# An antibody at the ORC1 BAH domain

A tryptophan on a loop, flanked by two aspartates, marks this site on the BAH domain of mouse origin recognition complex subunit 1. The binder is an antibody Fv. Every structure and effect on binding described here is computed, not measured.

Target: IHIKVGQFVLIQGEDNKKPYVAKLIELFQNGAEVPPKKCARVQWFVRFLEIPVSKRHLLGRSPPAQEIFWYDCSDWDNKINVETIIGPVQVVALAPEEVIPVDQKSEETLFVKLSWNKKDFAPLPPE

Starting design: VH: EVQLVQSGAEVKKPGSSVKVSCKASGGIFSSPGVSWVRQAPGQGLEWMGGIINSHLTPNYAQKFQGRVTITADESTSTAYMELSSLRSEDTAVYYCARIGPPFDNYLSSWGQGTLVTVSS VL: NFMLTQPHSVSESPGKTVTISCTRSSGNIGDYYVYWYQQRPGSAPTTVIYRNNERPSGVPDRFSGSIDSSSNSASLTISGLKTEDEADYYCQSADDDTEDIVFGGGTKLTVL

The predicted pose of the binder on its target:
Amino acid sequence: IHIKVGQFVLIQGEDNKKPYVAKLIELFQNGAEVPPKKCARVQWFVRFLEIPVSKRHLLGRSPPAQEIFWYDCSDWDNKINVETIIGPVQVVALAPEEVIPVDQKSEETLFVKLSWNKKDFAPLPPE
Amino acid sequence: EVQLVQSGAEVKKPGSSVKVSCKASGGIFSSPGVSWVRQAPGQGLEWMGGIINSHLTPNYAQKFQGRVTITADESTSTAYMELSSLRSEDTAVYYCARIGPPFDNYLSSWGQGTLVTVSS
Amino acid sequence: NFMLTQPHSVSESPGKTVTISCTRSSGNIGDYYVYWYQQRPGSAPTTVIYRNNERPSGVPDRFSGSIDSSSNSASLTISGLKTEDEADYYCQSADDDTEDIVFGGGTKLTVL
Repeated sequence: IHIKVGQFVLIQGEDNKKPYVAKLIELFQNGAEVPPKKCARVQWFVRFLEIPVSKRHLLGRSPPAQEIFWYDCSDWDNKINVETIIGPVQVVALAPEEVIPVDQKSEETLFVKLSWNKKDFAPLPPE
Repeated sequence: EVQLVQSGAEVKKPGSSVKVSCKASGGIFSSPGVSWVRQAPGQGLEWMGGIINSHLTPNYAQKFQGRVTITADESTSTAYMELSSLRSEDTAVYYCARIGPPFDNYLSSWGQGTLVTVSS
Repeated sequence: NFMLTQPHSVSESPGKTVTISCTRSSGNIGDYYVYWYQQRPGSAPTTVIYRNNERPSGVPDRFSGSIDSSSNSASLTISGLKTEDEADYYCQSADDDTEDIVFGGGTKLTVL
């Protein structure tokens, strides 16, 4: 699979039913491995159901399945093995007031309006 | 497939320190972040701490704060747990376990365990 | 901090159903995920239930998990009990803010 920095990707997890979503920030090799292993640093995005049950109410609405959230926290590791990348995914940023298009094909495109920082939903960080 | 391979059994005297290693491979994460869990003979599982973030910043259980040091070396894909001021009650099997997948605090894969015996 | 309390031991005959409880001392059990681990003597634990009620690949469907908000507890249920199910079982939860991991005291399951 051909990948490049700035691309959004789906990442296959161990026993995970839906792939994880991330943006590629940096590609590098782990020189300590033999042979060297291809790695990426990513910006995580979370699906609503990946947010702890106790905190989902903070959104104040039920998001469509296609809405994902910029993960604005550094508590989880953001360095991944490139071999776990399944492929690209299209992610479109929207203003909070914009409506996510609802149709059968919208499952192929994901939308981000807000960030999640483990305490609250907030506007997306500056570029 | 995640694999976690730990260093071998150790016999230690009271008052000394032990450092257990855990070499990690596979899975989503490329860094060697793990949790450390110990189990004294005939007893239950006890969480000691771990590293789960990209900055490899350790988080320690309150009971072990001040005695445990958890580190990770990305260049060797190896995590370490060092327990100081050992007592006989520190005799236990020490496990490393991979935290994950992302956003999920369960221990998905476990090392084989390292027996540390503290005796005078 | 909170504690997770499990019965010390349970026993049941092959073919029957057993339920192991895990009661949370503070906070609402339903606000946090619960995980269940099986440990046979001399072996490292393995996961049998994650996220309250999901099974990893390879775990038989006779293992199930549930949450009961009224008793503030989680349960592991094993139906069609087999002798190979004889093991220690631990529940686990975490603090979503601190990432601290808490284990229950463990339950020895005997299959007689």

Numbering is sequential along each chain. Antibody residues are marked heavy or light, and unmarked residues belong to the target.

At the start, heavy CDR-H3 rests against W76, Y20 and W44, heavy CDR-H1 follows the strand from K79 to N81, and the light chain reaches S54, R56 and K118. This design is the current lead until another improves on it.

## The light loops and the rim around W76

Problem. What follows from light Y to F at position 33 and light E to N at position 99?

Solution. Predicted affinity is higher, and this design becomes the current lead. Light F33 trades a hydrogen bond to R56 for packing against E50, I51 and P52. Light E99 pairs with K118 but sits near the negative D75, whereas neutral asparagine hydrogen-bonds to both. Better packing or less repulsion could explain the gain.

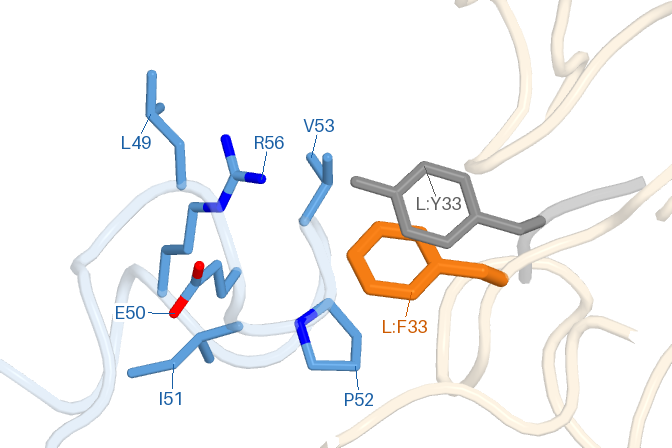
Light Y to F at position 33, with the old side chain gray, the new one orange, and target residues including E50, P52 and R56 blue. In every panel, a dashed line is a polar contact in that particular model; a bond that most other predictions lack is treated as absent in the text.

Problem. How does a design with heavy N to S at position 53 and light N to Y at position 99 fare?

Solution. The pair is computed to be unfavorable and is dropped. Heavy S53 turns a glancing contact into a hydrogen bond with D77, and light Y99 keeps the bonds to D75 and K118 while adding W76. However, heavy S30 and S31 lose hydrogen bonds, so fitting the new residues may disturb CDR-H1.

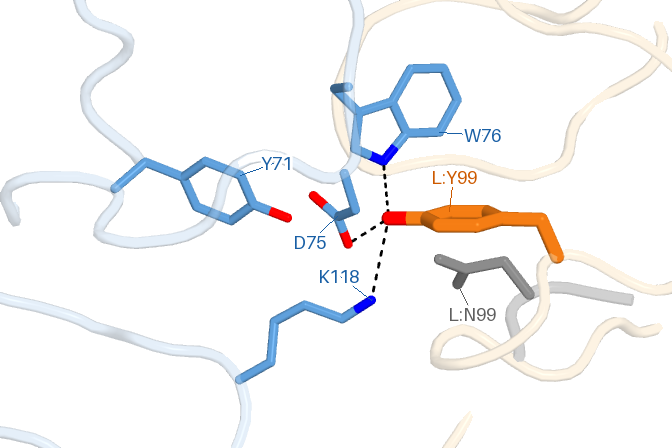
Light N to Y at position 99, beside D75, W76 and K118.

## Heavy CDR-H1 and the target strand

Problem. What about heavy G to T at position 26 with heavy I to E at position 28?

Solution. Predicted affinity is about the same, so the current lead stays. Heavy I28 lies against I11, Y20 and I80 and bonds to the N81 backbone, while neither new residue holds a steady contact. The contacts do not explain why this loss is tolerated.

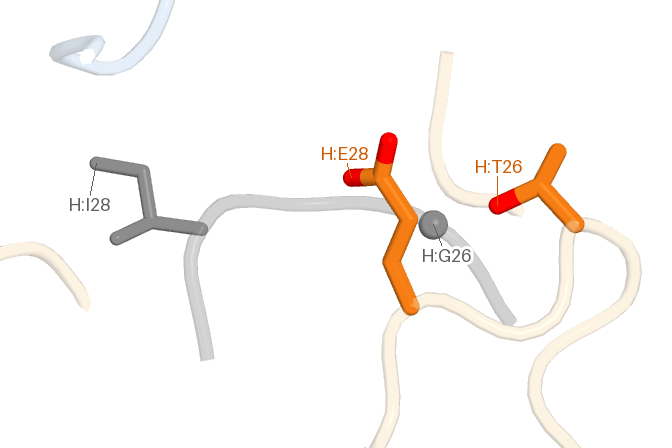
Heavy G to T at position 26 and I to E at position 28, with the old binder laid onto the new pose.

Problem. What do heavy S to T at position 30 and light D to G at position 100 do?

Solution. They lower predicted affinity, and neither is kept. Heavy T30 retains serine's bonds to K79 and adds contact with N81, but heavy I28 loses I11 and Y20. Light position 100 has no lasting contact either way. The branched threonine may shift its loop, or the glycine may loosen CDR-L3.

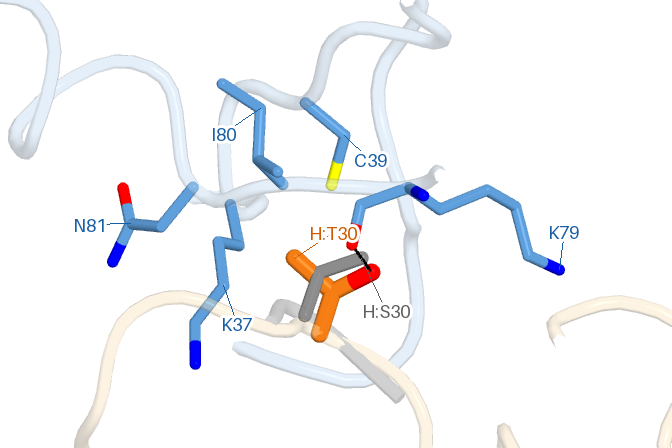
Heavy S to T at position 30, near C39, K79, I80 and N81.

## Heavy CDR-H3 and its light-chain neighbors

Problem. How do heavy F to Y at position 103 and light Y to Q at position 50 compare with the current lead?

Solution. The computed effect is roughly neutral, and both are set aside. Heavy Y103 leaves W44 and E50 and hydrogen-bonds to W116 and the K118 backbone. Light Q50 holds D15 but loses K17. New polar bonds may simply offset lost packing.

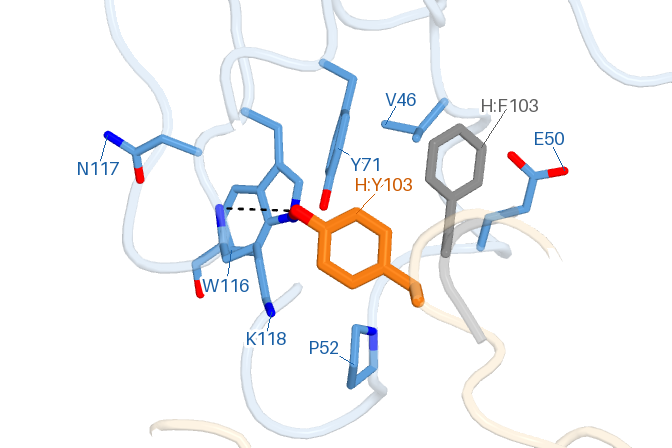
Heavy F to Y at position 103, among V46, Y71, W116 and K118.

Problem. What happens with heavy D to G at position 104 and light Y to E at position 32?

Solution. The design is computed to be favorable and becomes the current lead. Heavy position 104 only grazes W76, before and after. Light Y32 brushes P52, W76 and K118, and the glutamate brushes only P52. Such faint contacts do not explain the gain, although the loops may settle differently, since heavy F29 now meets W44.

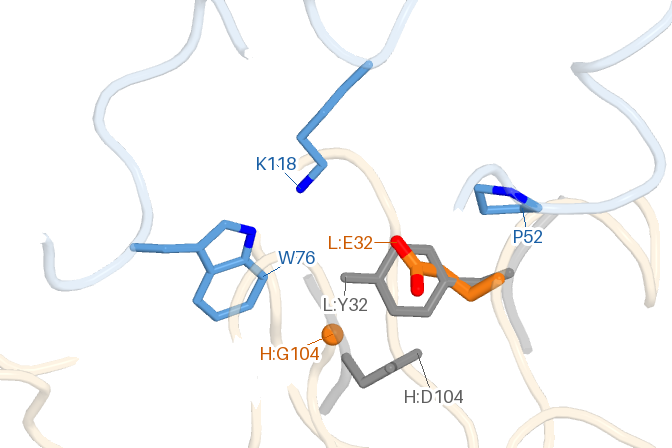
Light Y to E at position 32 and heavy D to G at position 104, with P52, W76 and K118.

## The heavy loops around D77

Problem. What results from heavy S to A at position 30 and heavy G to T at position 33?

Solution. Predicted affinity hardly moves, and the current lead stands. Without a hydroxyl, heavy A30 loses the side-chain bond to K79, though it keeps the backbone bond and rests against K79 and I80. Heavy T33 adds a hydrogen bond to D77 where glycine has none.

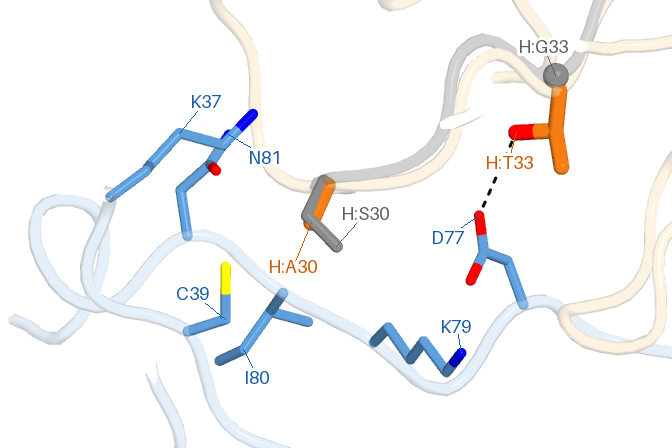
Heavy S to A at position 30 and G to T at position 33, near D77, K79 and I80.

Problem. What if heavy S to A at position 30 comes instead with light I to V at position 101?

Solution. Again the prediction is essentially unchanged, and neither mutation is retained. Heavy A30 makes the same exchange, and light position 101 stays out of steady contact. The serine hydroxyl therefore appears dispensable.

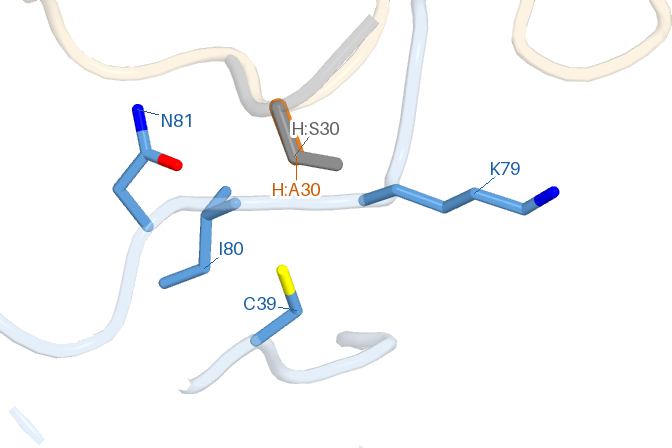
Heavy S to A at position 30, beside C39, K79, I80 and N81.

Problem. How does heavy G to T at position 33 fare with heavy P to D at position 101?

Solution. Predicted affinity is slightly higher, and both mutations enter the current lead. Heavy T33 again touches and hydrogen-bonds to D77, while heavy D101 gives up most of proline's contact with Y20. The threonine brings no net gain in its earlier pairing, so it cannot take sole credit.

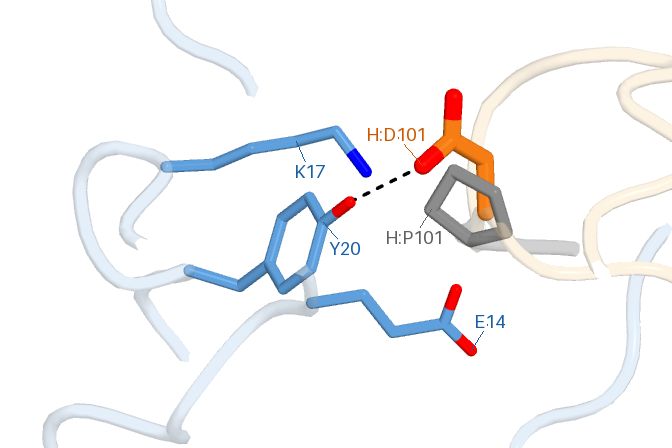
Heavy P to D at position 101, with E14, K17 and Y20.

Problem. What is the effect of heavy T to N at position 33 and heavy N to L at position 105?

Solution. The pair is computed to be about neutral and is not adopted. Heavy N33 keeps the hydrogen bond to D77 without threonine's packing. Heavy L105 leans on W76 as asparagine does, suggesting that this contact needs no polar group.

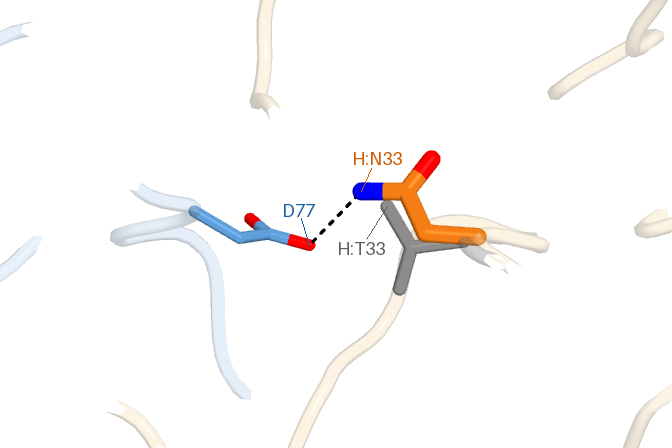
Heavy T to N at position 33, beside D77.

Problem. What comes of heavy I to F at position 52 and heavy S to D at position 54?

Solution. Predicted affinity stays level, so the current lead remains. Heavy F52 preserves the W76 packing and the backbone bond to D77. Heavy D54 gains a salt bridge to R41 but brings negative charge near D77, and these effects may cancel.

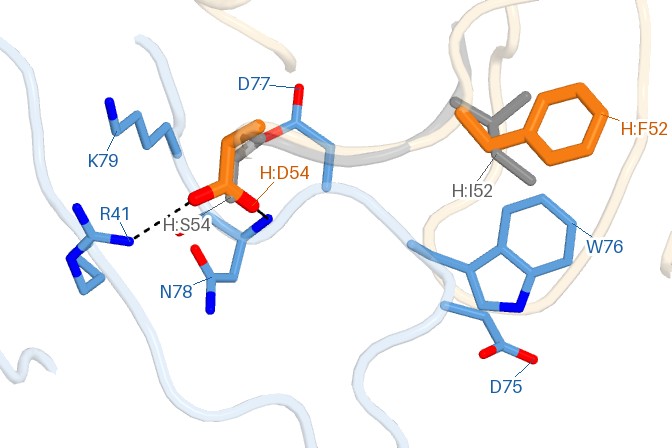
Heavy I to F at position 52 and S to D at position 54, with R41, W76 and D77.

## The edges of the interface

Problem. How does a design carrying heavy I to K at position 52 and light G to F at position 30 compare?

Solution. It roughly matches the current lead in predicted affinity and does not replace it. Heavy K52 also keeps the W76 packing and D77 backbone bond. Light F30 lies against V53 and S54 but loses glycine's backbone bond to V53, perhaps an even trade.

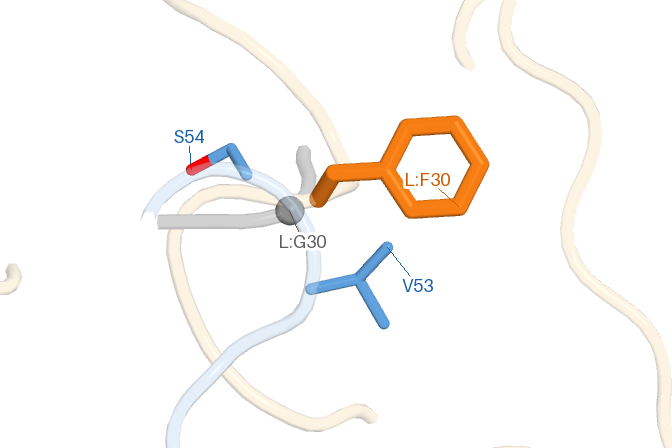
Light G to F at position 30, next to V53 and S54.

Problem. What follows from heavy G to D at position 104 and light N to E at position 99?

Solution. Restoring these starting residues makes little computed difference, and the current lead is kept. Heavy D104 now forms a salt bridge with K17. Light E99 regains both its bridge to K118 and its closeness to the like-charged D75. Attraction may balance repulsion, or these positions may matter little.

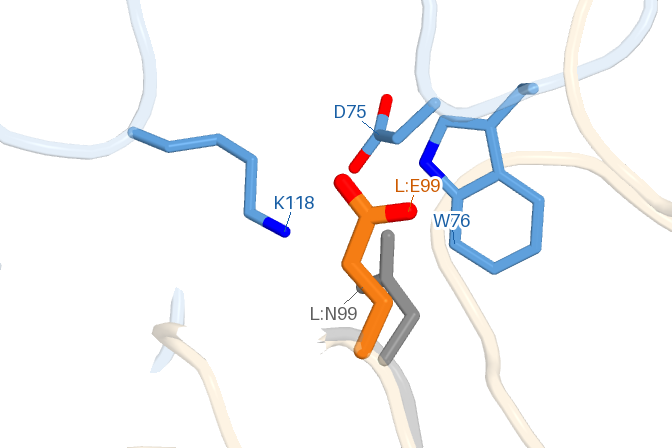
Light N to E at position 99, near D75, W76 and K118.

Problem. What about heavy S to I at position 30 with heavy N to Y at position 105?

Solution. Predicted affinity is similar, and neither mutation goes forward. Heavy I30 replaces the hydrogen bonds to K79 with packing against K79 and I80. Heavy Y105 stays on W76 and bonds to K118, which may compensate for CDR-H1 also losing bonds to N81.

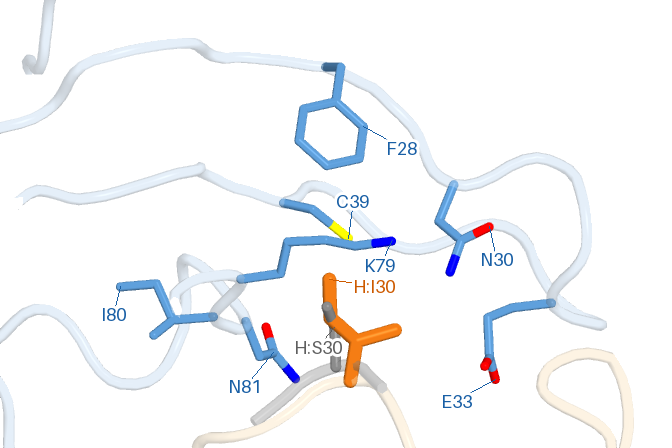
Heavy S to I at position 30, among C39, K79, I80 and N81.

Problem. What do heavy T to P at position 33 and heavy G to D at position 104 do together?

Solution. Their computed effect is close to neutral, leaving the current lead in place. Heavy P33 has no hydroxyl and loses D77, while heavy D104 gains a salt bridge to K17 and a hydrogen bond to Y20. One polar attachment may substitute for another.

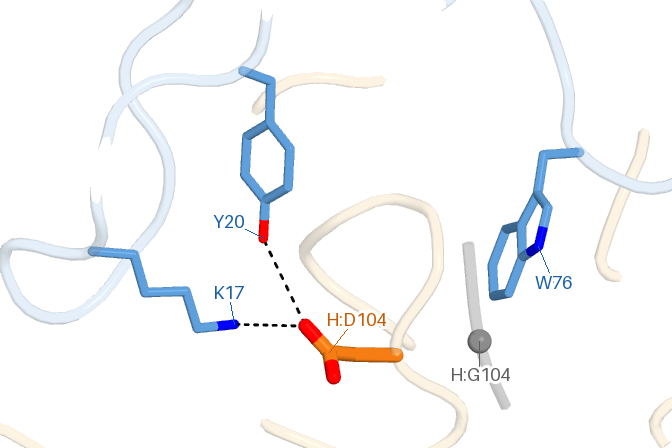
Heavy G to D at position 104, with K17, Y20 and W76.

## The whole interface

The best design is the ninth, with far higher predicted affinity than the start. It carries light F33 and N99, heavy G104 with light E32, and heavy T33 and D101. These mutations arrive in pairs, so their individual shares are unknown.

Final design: VH: EVQLVQSGAEVKKPGSSVKVSCKASGGIFSSPTVSWVRQAPGQGLEWMGGIINSHLTPNYAQKFQGRVTITADESTSTAYMELSSLRSEDTAVYYCARIGDPFGNYLSSWGQGTLVTVSS VL: NFMLTQPHSVSESPGKTVTISCTRSSGNIGDEFVYWYQQRPGSAPTTVIYRNNERPSGVPDRFSGSIDSSSNSASLTISGLKTEDEADYYCQSADDDTNDIVFGGGTKLTVL

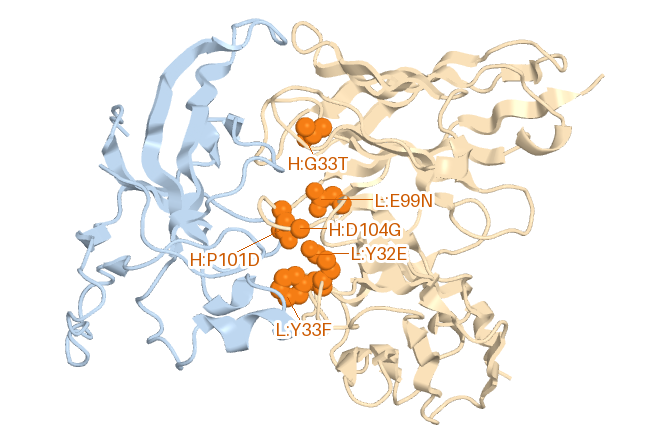
The final complex, with the target pale blue, the binder pale orange and side chains that differ from the start as orange spheres.

The predictions favor nonpolar side chains over the target's aromatic center: heavy P102 and F103 against Y20 and W44, and heavy I52 and I99 against W76. Backbone hydrogen bonds tie heavy positions 27 to 30 to K79 and N81, and light positions 30 and 31 to S54. Around these, the favored design has a light-chain phenylalanine at 33 against P52, a neutral amide at light 99 between D75 and K118, and a small hydrogen-bond donor at heavy 33 facing D77. Heavy positions 52 and 105 accept varied side chains that maintain contact with W76.

The combinations to avoid, on these predictions, are heavy S53 with light Y99 and heavy T30 with light G100. Added bulk or a new salt bridge at the edge often brings no predicted gain, so each new contact is best weighed against those it displaces.